The binding site on this bacterial anti-sigma factor antagonist poses a problem of mixed chemistry. Nonpolar side chains from its helices and loops lie among serines, exposed backbone groups and charged residues. A binder has to cover the greasy surface while compensating any polar groups that it takes away from water.

The target sequence: MSLEIQIHKNIGAQNSDAVTVNLAGSLDTATAPDLERQLAPVLSGSVKDMIFDLAQLKFISSAGLRIFAAARKTLREHHGQASFVHMQPQIQEVFEIIRSLPGVAVFQDEAELDQYLAARQHSHAS

The starting minibinder, 77 residues long: PRRYRLFIFIDDDDEIRIILVVNGVTFEVSFGLEHDSLFDDFLFTVQRIINNPDLSEDEAADRIREAFLNFQRRISQ

The two are predicted to dock like this:
Amino acid sequence: MSLEIQIHKNIGAQNSDAVTVNLAGSLDTATAPDLERQLAPVLSGSVKDMIFDLAQLKFISSAGLRIFAAARKTLREHHGQASFVHMQPQIQEVFEIIRSLPGVAVFQDEAELDQYLAARQHSHAS
Amino acid sequence: PRRYRLFIFIDDDDEIRIILVVNGVTFEVSFGLEHDSLFDDFLFTVQRIINNPDLSEDEAADRIREAFLNFQRRISQ
Repeated sequence: MSLEIQIHKNIGAQNSDAVTVNLAGSLDTATAPDLERQLAPVLSGSVKDMIFDLAQLKFISSAGLRIFAAARKTLREHHGQASFVHMQPQIQEVFEIIRSLPGVAVFQDEAELDQYLAARQHSHAS
Repeated sequence: PRRYRLFIFIDDDDEIRIILVVNGVTFEVSFGLEHDSLFDDFLFTVQRIINNPDLSEDEAADRIREAFLNFQRRISQ
């Protein structure tokens, strides 16, 4: 019943307003408030891409799903996107469904994410 | 191709819709925040089924269908 949260700015990406959020453990009713509190200042800034790395996330509850949905909504208001990578099978099935909502992207690995970001930069240059 | 497909939609008003397709049969339920505890039970069950390496795709599909129908029954009470 613990969640470890690490938030990293993608400084190497330059002019990219991207943030990576690493989650390890369980995102449930007990831990969701901590995540919401830590995300709030990042979401209130200029972030365009929030990348959730879920490689070590073992469980997600309704509270967690609603935090992801709220983050997606905030990012969409700023013409950004939430992206989810490295999901374990039990998480991926749940996220397949959130993926069908506008403004959410789900990637199997970092290479797929990189391809998306490159294509998005091309689309924006149009 | 999976023997089942599970879709969960969360709209901007926090209403949730779940769609389950198993062997071409579609099941659907919609609900709000008042049922989050029952929804948590469903999510826990589904995540355990998916993470169980001993289940075949057909066995997982059957158990997910059962979990869905049980959840749907409970929120109808």

All structures and outcomes described here were computed, not measured. Each design was made from the incumbent, the best design up to that point, and compared with it. Substitutions always refer to the binder.

## Design 1: Leu43

Leu43→Tyr, in the first helix, was predicted to be damaging. Leucine had rested against target Ser61, Ser62, Leu65 and Val94, whereas the tyrosine variant could not be placed reliably. A large ring with a polar tip probably fitted this space poorly.

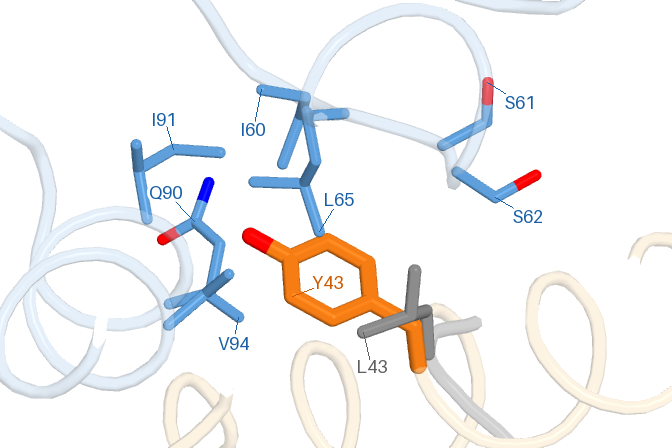
Leu43→Tyr laid onto the earlier pose, with the old side chain gray, the new one orange and target residues, including Ser62, Leu65 and Val94, blue. These views use one predicted model apiece and draw its polar contacts as dashes; the text counts only contacts that most of the models share.

## Design 2: Leu33

The loop substitution Leu33→Arg was strongly favored by the calculation and was carried forward. Both side chains lay against target Arg66, and binder Asp36 gained a contact with target Ser62. Bringing two positive charges together would normally cost something, so the contacts do not readily explain the gain. Nearby binder aspartates may have offset the repulsion.

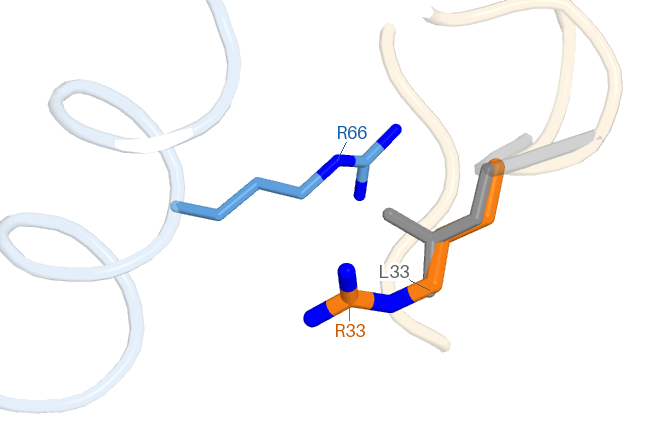
Leu33→Arg beside target Arg66, with the old binder laid onto the new pose.

## Design 3: Ile10

Ile10→Tyr, in the first strand, was far inferior by the score. Isoleucine had made a nonpolar contact with target Leu65, and with tyrosine no dependable binding mode emerged. The ring may have been too bulky to replace a compact, branched side chain.

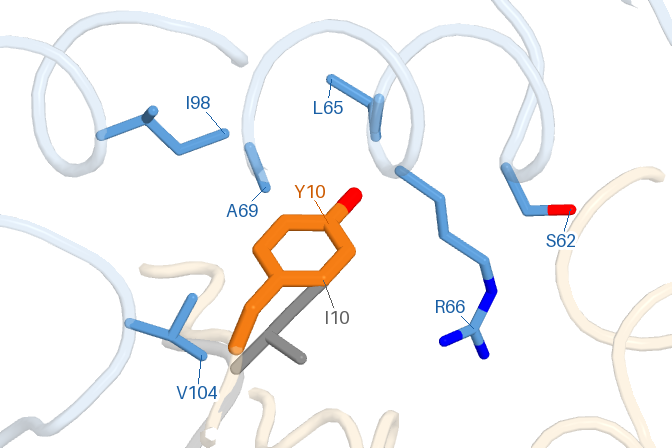
Ile10→Tyr with target Leu65, Arg66 and Ala69.

## Design 4: Thr26

Thr26→Glu, in the third strand, was predicted to be tolerated, but brought no gain and was not kept. Neither residue touched the target consistently. The binder shifted and its Asp14 lost a salt bridge to target Arg66, with no evident net cost.

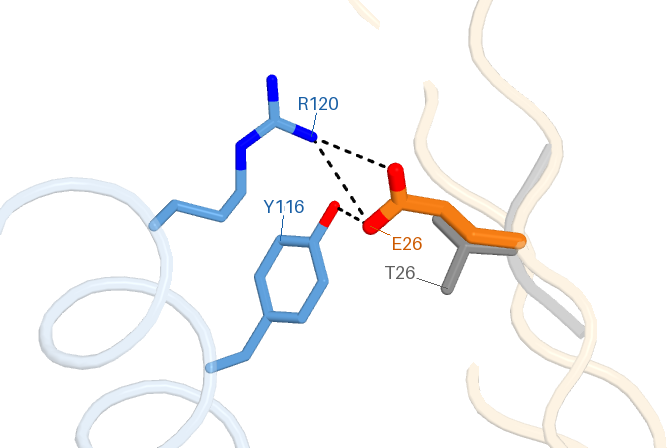
Thr26→Glu with target Tyr116 and Arg120, the old binder laid onto the new pose.

## Design 5: Asp40

Asp40→Glu, in the first helix, was expected to reduce affinity sharply. Aspartate had hydrogen-bonded to both the backbone and the side chain of target Ser62, while the glutamate variant had no trustworthy placement. Because the charge was unchanged, length was the likely problem: one extra methylene can carry a carboxylate past its partners.

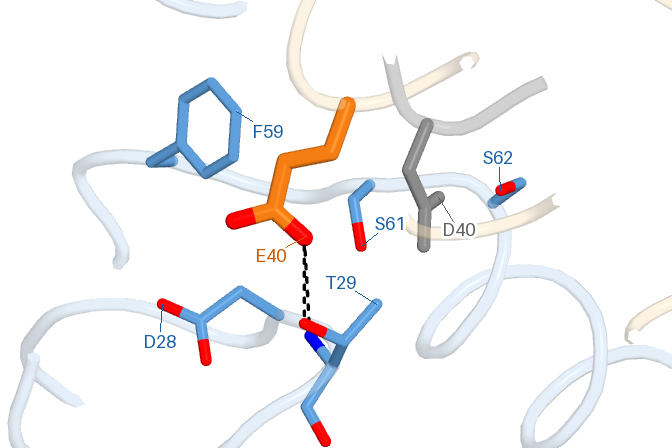
Asp40→Glu with target Phe59, Ser61 and Ser62.

## Design 6: Arg17

Arg17→Asn, in the second strand, was level with the incumbent by the score, so arginine stayed. It had lacked a regular partner, whereas asparagine hydrogen-bonded to target Arg120 in a shifted pose. Such a bond may merely replace one made with water.

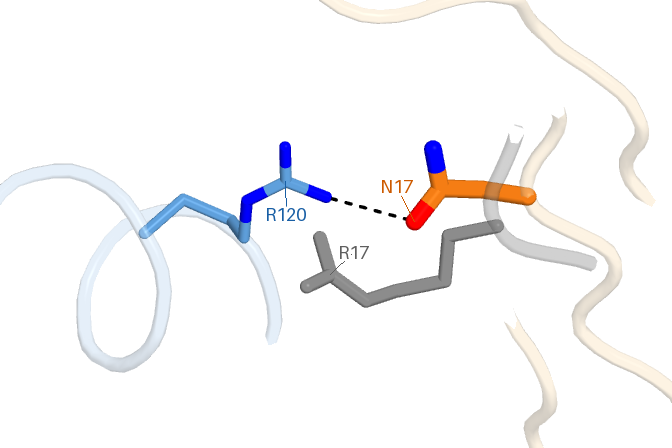
Arg17→Asn with target Arg120, the old binder laid onto the new pose.

## Design 7: Ile10

Ile10→Lys was predicted to destabilize the complex severely. The first strand's contact with target Leu65 gave way to an uncertain binding arrangement. A positive charge probably suited neither that nonpolar surface nor the neighboring target Arg66.

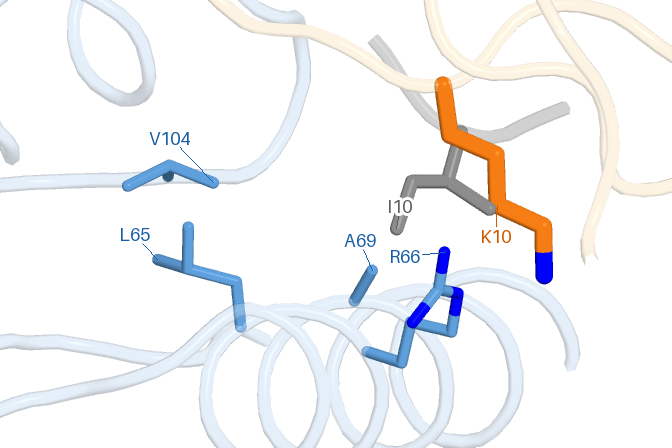
Ile10→Lys with target Leu65, Arg66 and Ala69.

## Design 8: Phe7

The calculation disfavored Phe7→Arg, in the first strand. Phenylalanine had nestled against target Leu113, Tyr116 and Leu117, but arginine only grazed target Ile97 and Arg99. The binder moved, gaining hydrogen bonds to target Ser62 and Gln90 while its first helix lost packing against target Phe59, Ser61 and Leu65. The new polar contacts apparently did not repay the lost packing.

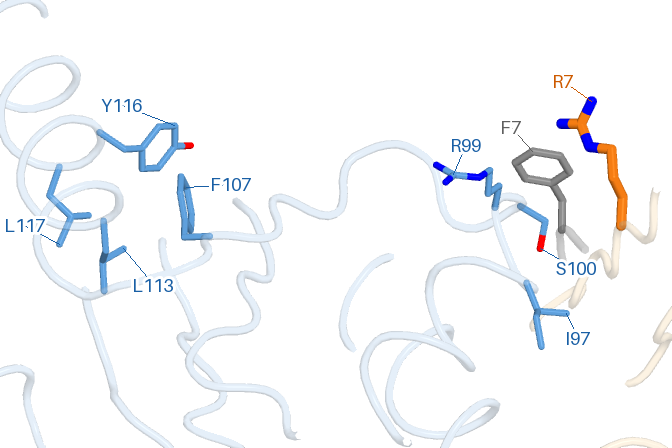
Phe7→Arg with target Ile97, Arg99, Leu113, Tyr116 and Leu117.

## Design 9: Arg5 and Phe9

Arg5→Glu and Phe9→Asn, made together in the first strand, were strongly disfavored by the calculation. The original residues had only brushed target Tyr116 and Leu113, respectively, yet the variant found no convincing position. Such light contacts do not explain the loss. The strand itself may have been disturbed, and neither substitution can be blamed alone.

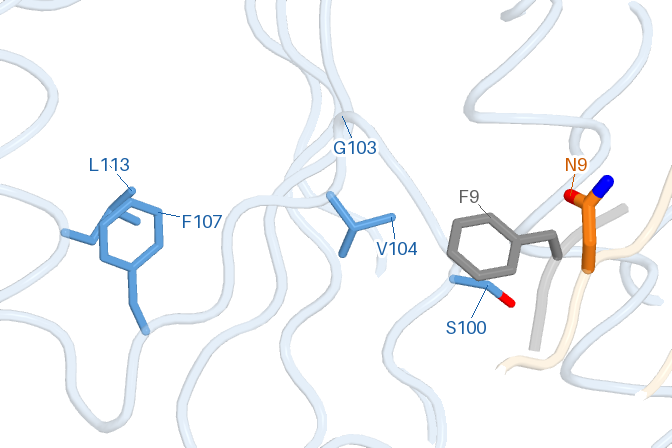
Phe9→Asn with target Val104, Phe107 and Leu113.

## Design 10: Arg2 and Phe39

Pairing Arg2→Lys, near the N-terminus, with Phe39→Gln, in the first helix, was predicted to be very damaging. Arg2 had scarcely reached target Glu93, while Phe39 had covered target Ser62 and Leu65. The variant's placement was unreliable. Loss of the aromatic cover is the more plausible cause, although the two changes were not separated.

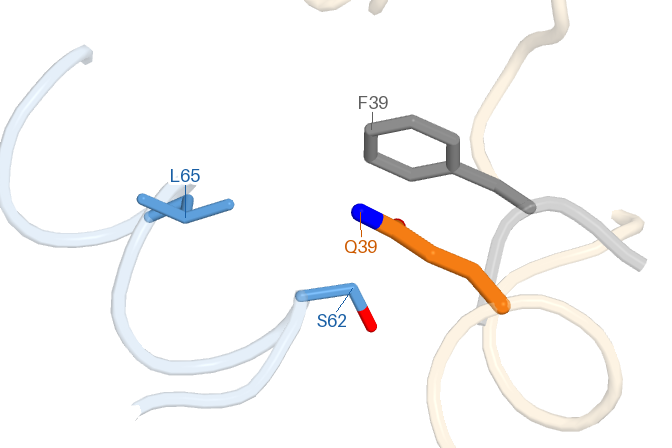
Phe39→Gln with target Ser62 and Leu65.

## Design 11: Leu43

Leu43→Phe was far inferior to the incumbent by the score. Here the helix's leucine had touched target Ser61, whereas phenylalanine met target Ile60 and Phe95 in an altered pose. Together with the tyrosine result, this suggests that aromatic bulk was unwelcome with or without a hydroxyl.

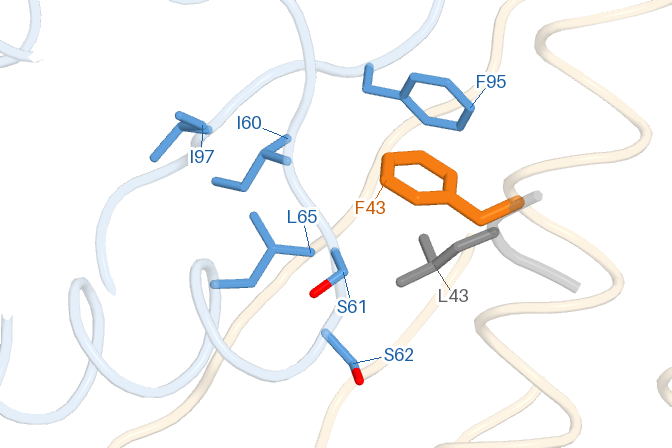
Leu43→Phe with target Ile60, Ser61 and Phe95.

## Design 12: Ile10

Ile10→Glu was expected to reduce affinity. The strand residue gave up target Leu65 to lie against target Arg66 and form a salt bridge with it. That pairing may explain why glutamate fared less badly than lysine or tyrosine, but all three pointed to a preference for compact, nonpolar packing.

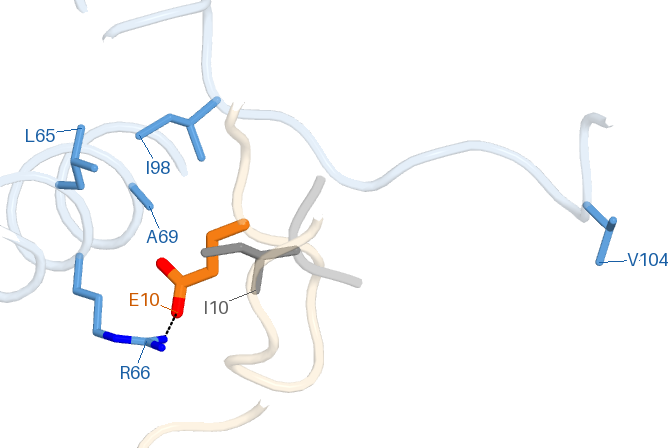
Ile10→Glu with target Leu65, Arg66 and Ala69.

## Design 13: Gly32

Gly32→Glu, in a loop, was predicted to destabilize the complex. Both residues made only glancing contact with target Arg66, although the pose changed and binder Asp36 gained a hydrogen bond to target Ser62. The contacts leave the loss unexplained, but the loop may have needed glycine's backbone freedom.

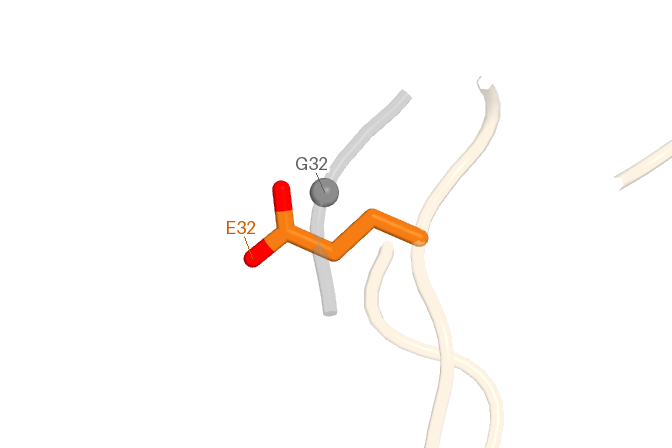
Gly32→Glu, with no target residue close enough to be drawn.

## Design 14: Phe9

Phe9→Leu, in the first strand, was predicted to be advantageous, and this design became the incumbent. Phenylalanine had skimmed target Leu113, and leucine had no persistent target contact at this stage, so direct contacts offer no explanation. A smaller residue that remained nonpolar may have helped the strand settle.

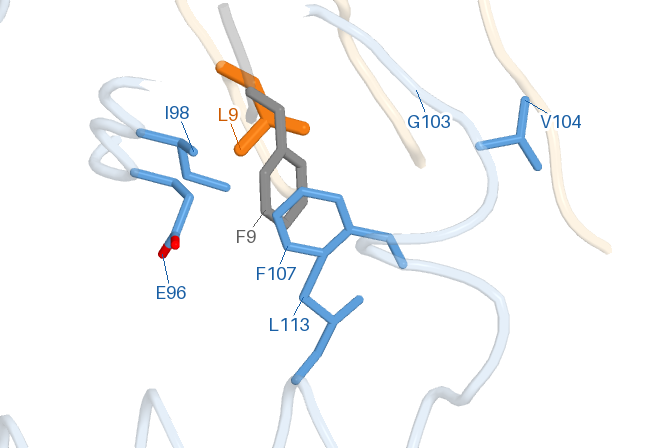
Phe9→Leu with target Ile98, Val104, Phe107 and Leu113.

## Design 15: Ile50 and Asn51

Ile50→Val and Asn51→Ala, both in the first helix, were together expected to enhance affinity and were carried forward. Valine kept isoleucine's contacts with target Pro89, Gln90 and Glu93, while alanine stayed against that glutamine without asparagine's hydrogen bond. Binder Tyr4 and Leu6 gained contact with target Glu93, and binder Asp12 left target Lys73. Smaller side chains may have allowed closer seating, but the credit belongs to the pair.

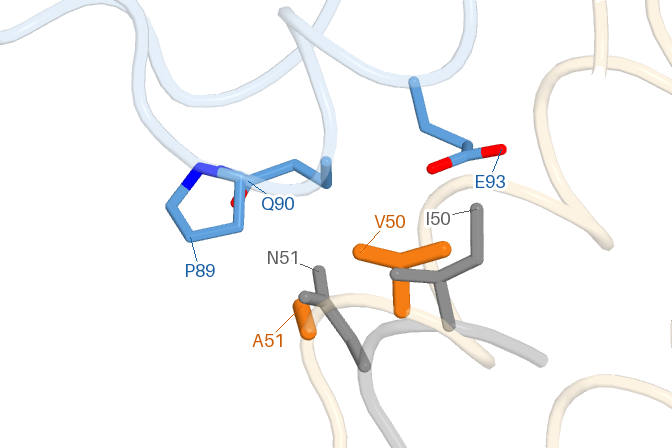
Ile50→Val and Asn51→Ala with target Pro89, Gln90 and Glu93.

## Design 16: Asn70

Asn70→Glu, in the second helix, was neutral by the score and was not adopted. Neither side chain had a lasting contact with the target, which probably explains why the added charge mattered little.

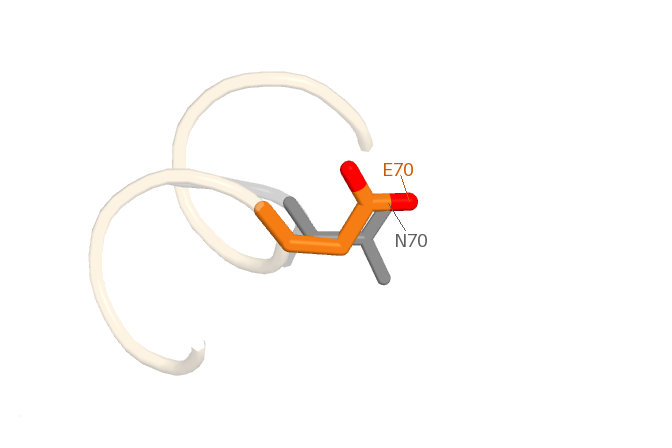
Asn70→Glu, with no target residue near enough to appear.

## Design 17: Phe44

Phe44→Tyr, in the first helix, was predicted to be tolerated but did not displace the incumbent. Either ring leaned on target Phe59, although binder Val46 lost contact with target Val94. The hydroxyl seemed to add little to the shared aromatic packing.

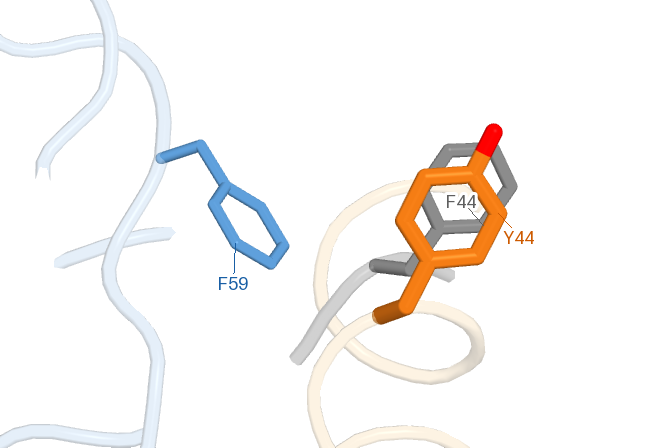
Phe44→Tyr with target Phe59.

## What this target wants

The best design overall was design 15, which combined Phe9→Leu, Leu33→Arg, Ile50→Val and Asn51→Ala. It was far superior to the start by the score, and its interface was predicted with confidence.

Its sequence: PRRYRLFILIDDDDEIRIILVVNGVTFEVSFGREHDSLFDDFLFTVQRIVANPDLSEDEAADRIREAFLNFQRRISQ

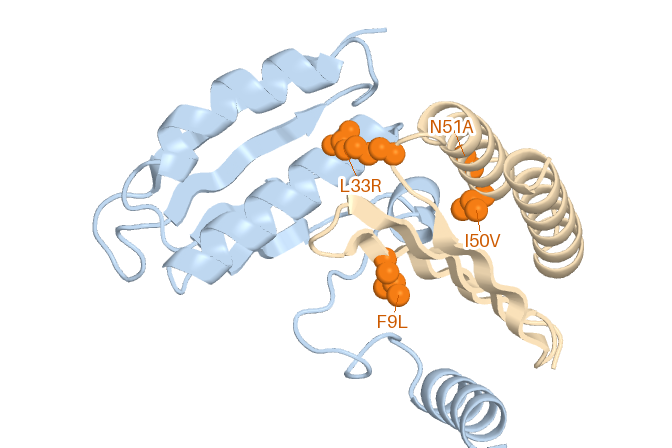
The final complex, with the target pale blue, the binder pale orange and side chains that differ from the start as orange spheres.

The predictions favor a binder whose first helix carries much of the interface. That means Phe39 and a nonaromatic Leu43 over target Ser62 and Leu65, and an aromatic residue at position 44 against target Phe59. The helix's polar anchors are a short Asp40 at target Ser62 and Gln47 at the backbone of target Ile60. The smaller Val50 and Ala51 are favored as a pair near target Gln90.

Beside the helix, the predictions favor isoleucine at binder position 10 against target Leu65, and nonpolar residues at positions 7 and 9. In the final model, binder Leu9 touched target Ile97, which also shared a backbone hydrogen bond with binder Ile8. Target Arg66 formed salt bridges with binder Asp14 and Asp36, and arginine was preferred to leucine at binder position 33 despite its like charge.

The calculations argue against rings at binder positions 10 and 43, charges at 7 and 10, a longer acid at 40, and glutamate in place of Gly32. On this surface, a new hydrogen bond or salt bridge was not predicted to make up for lost nonpolar fit.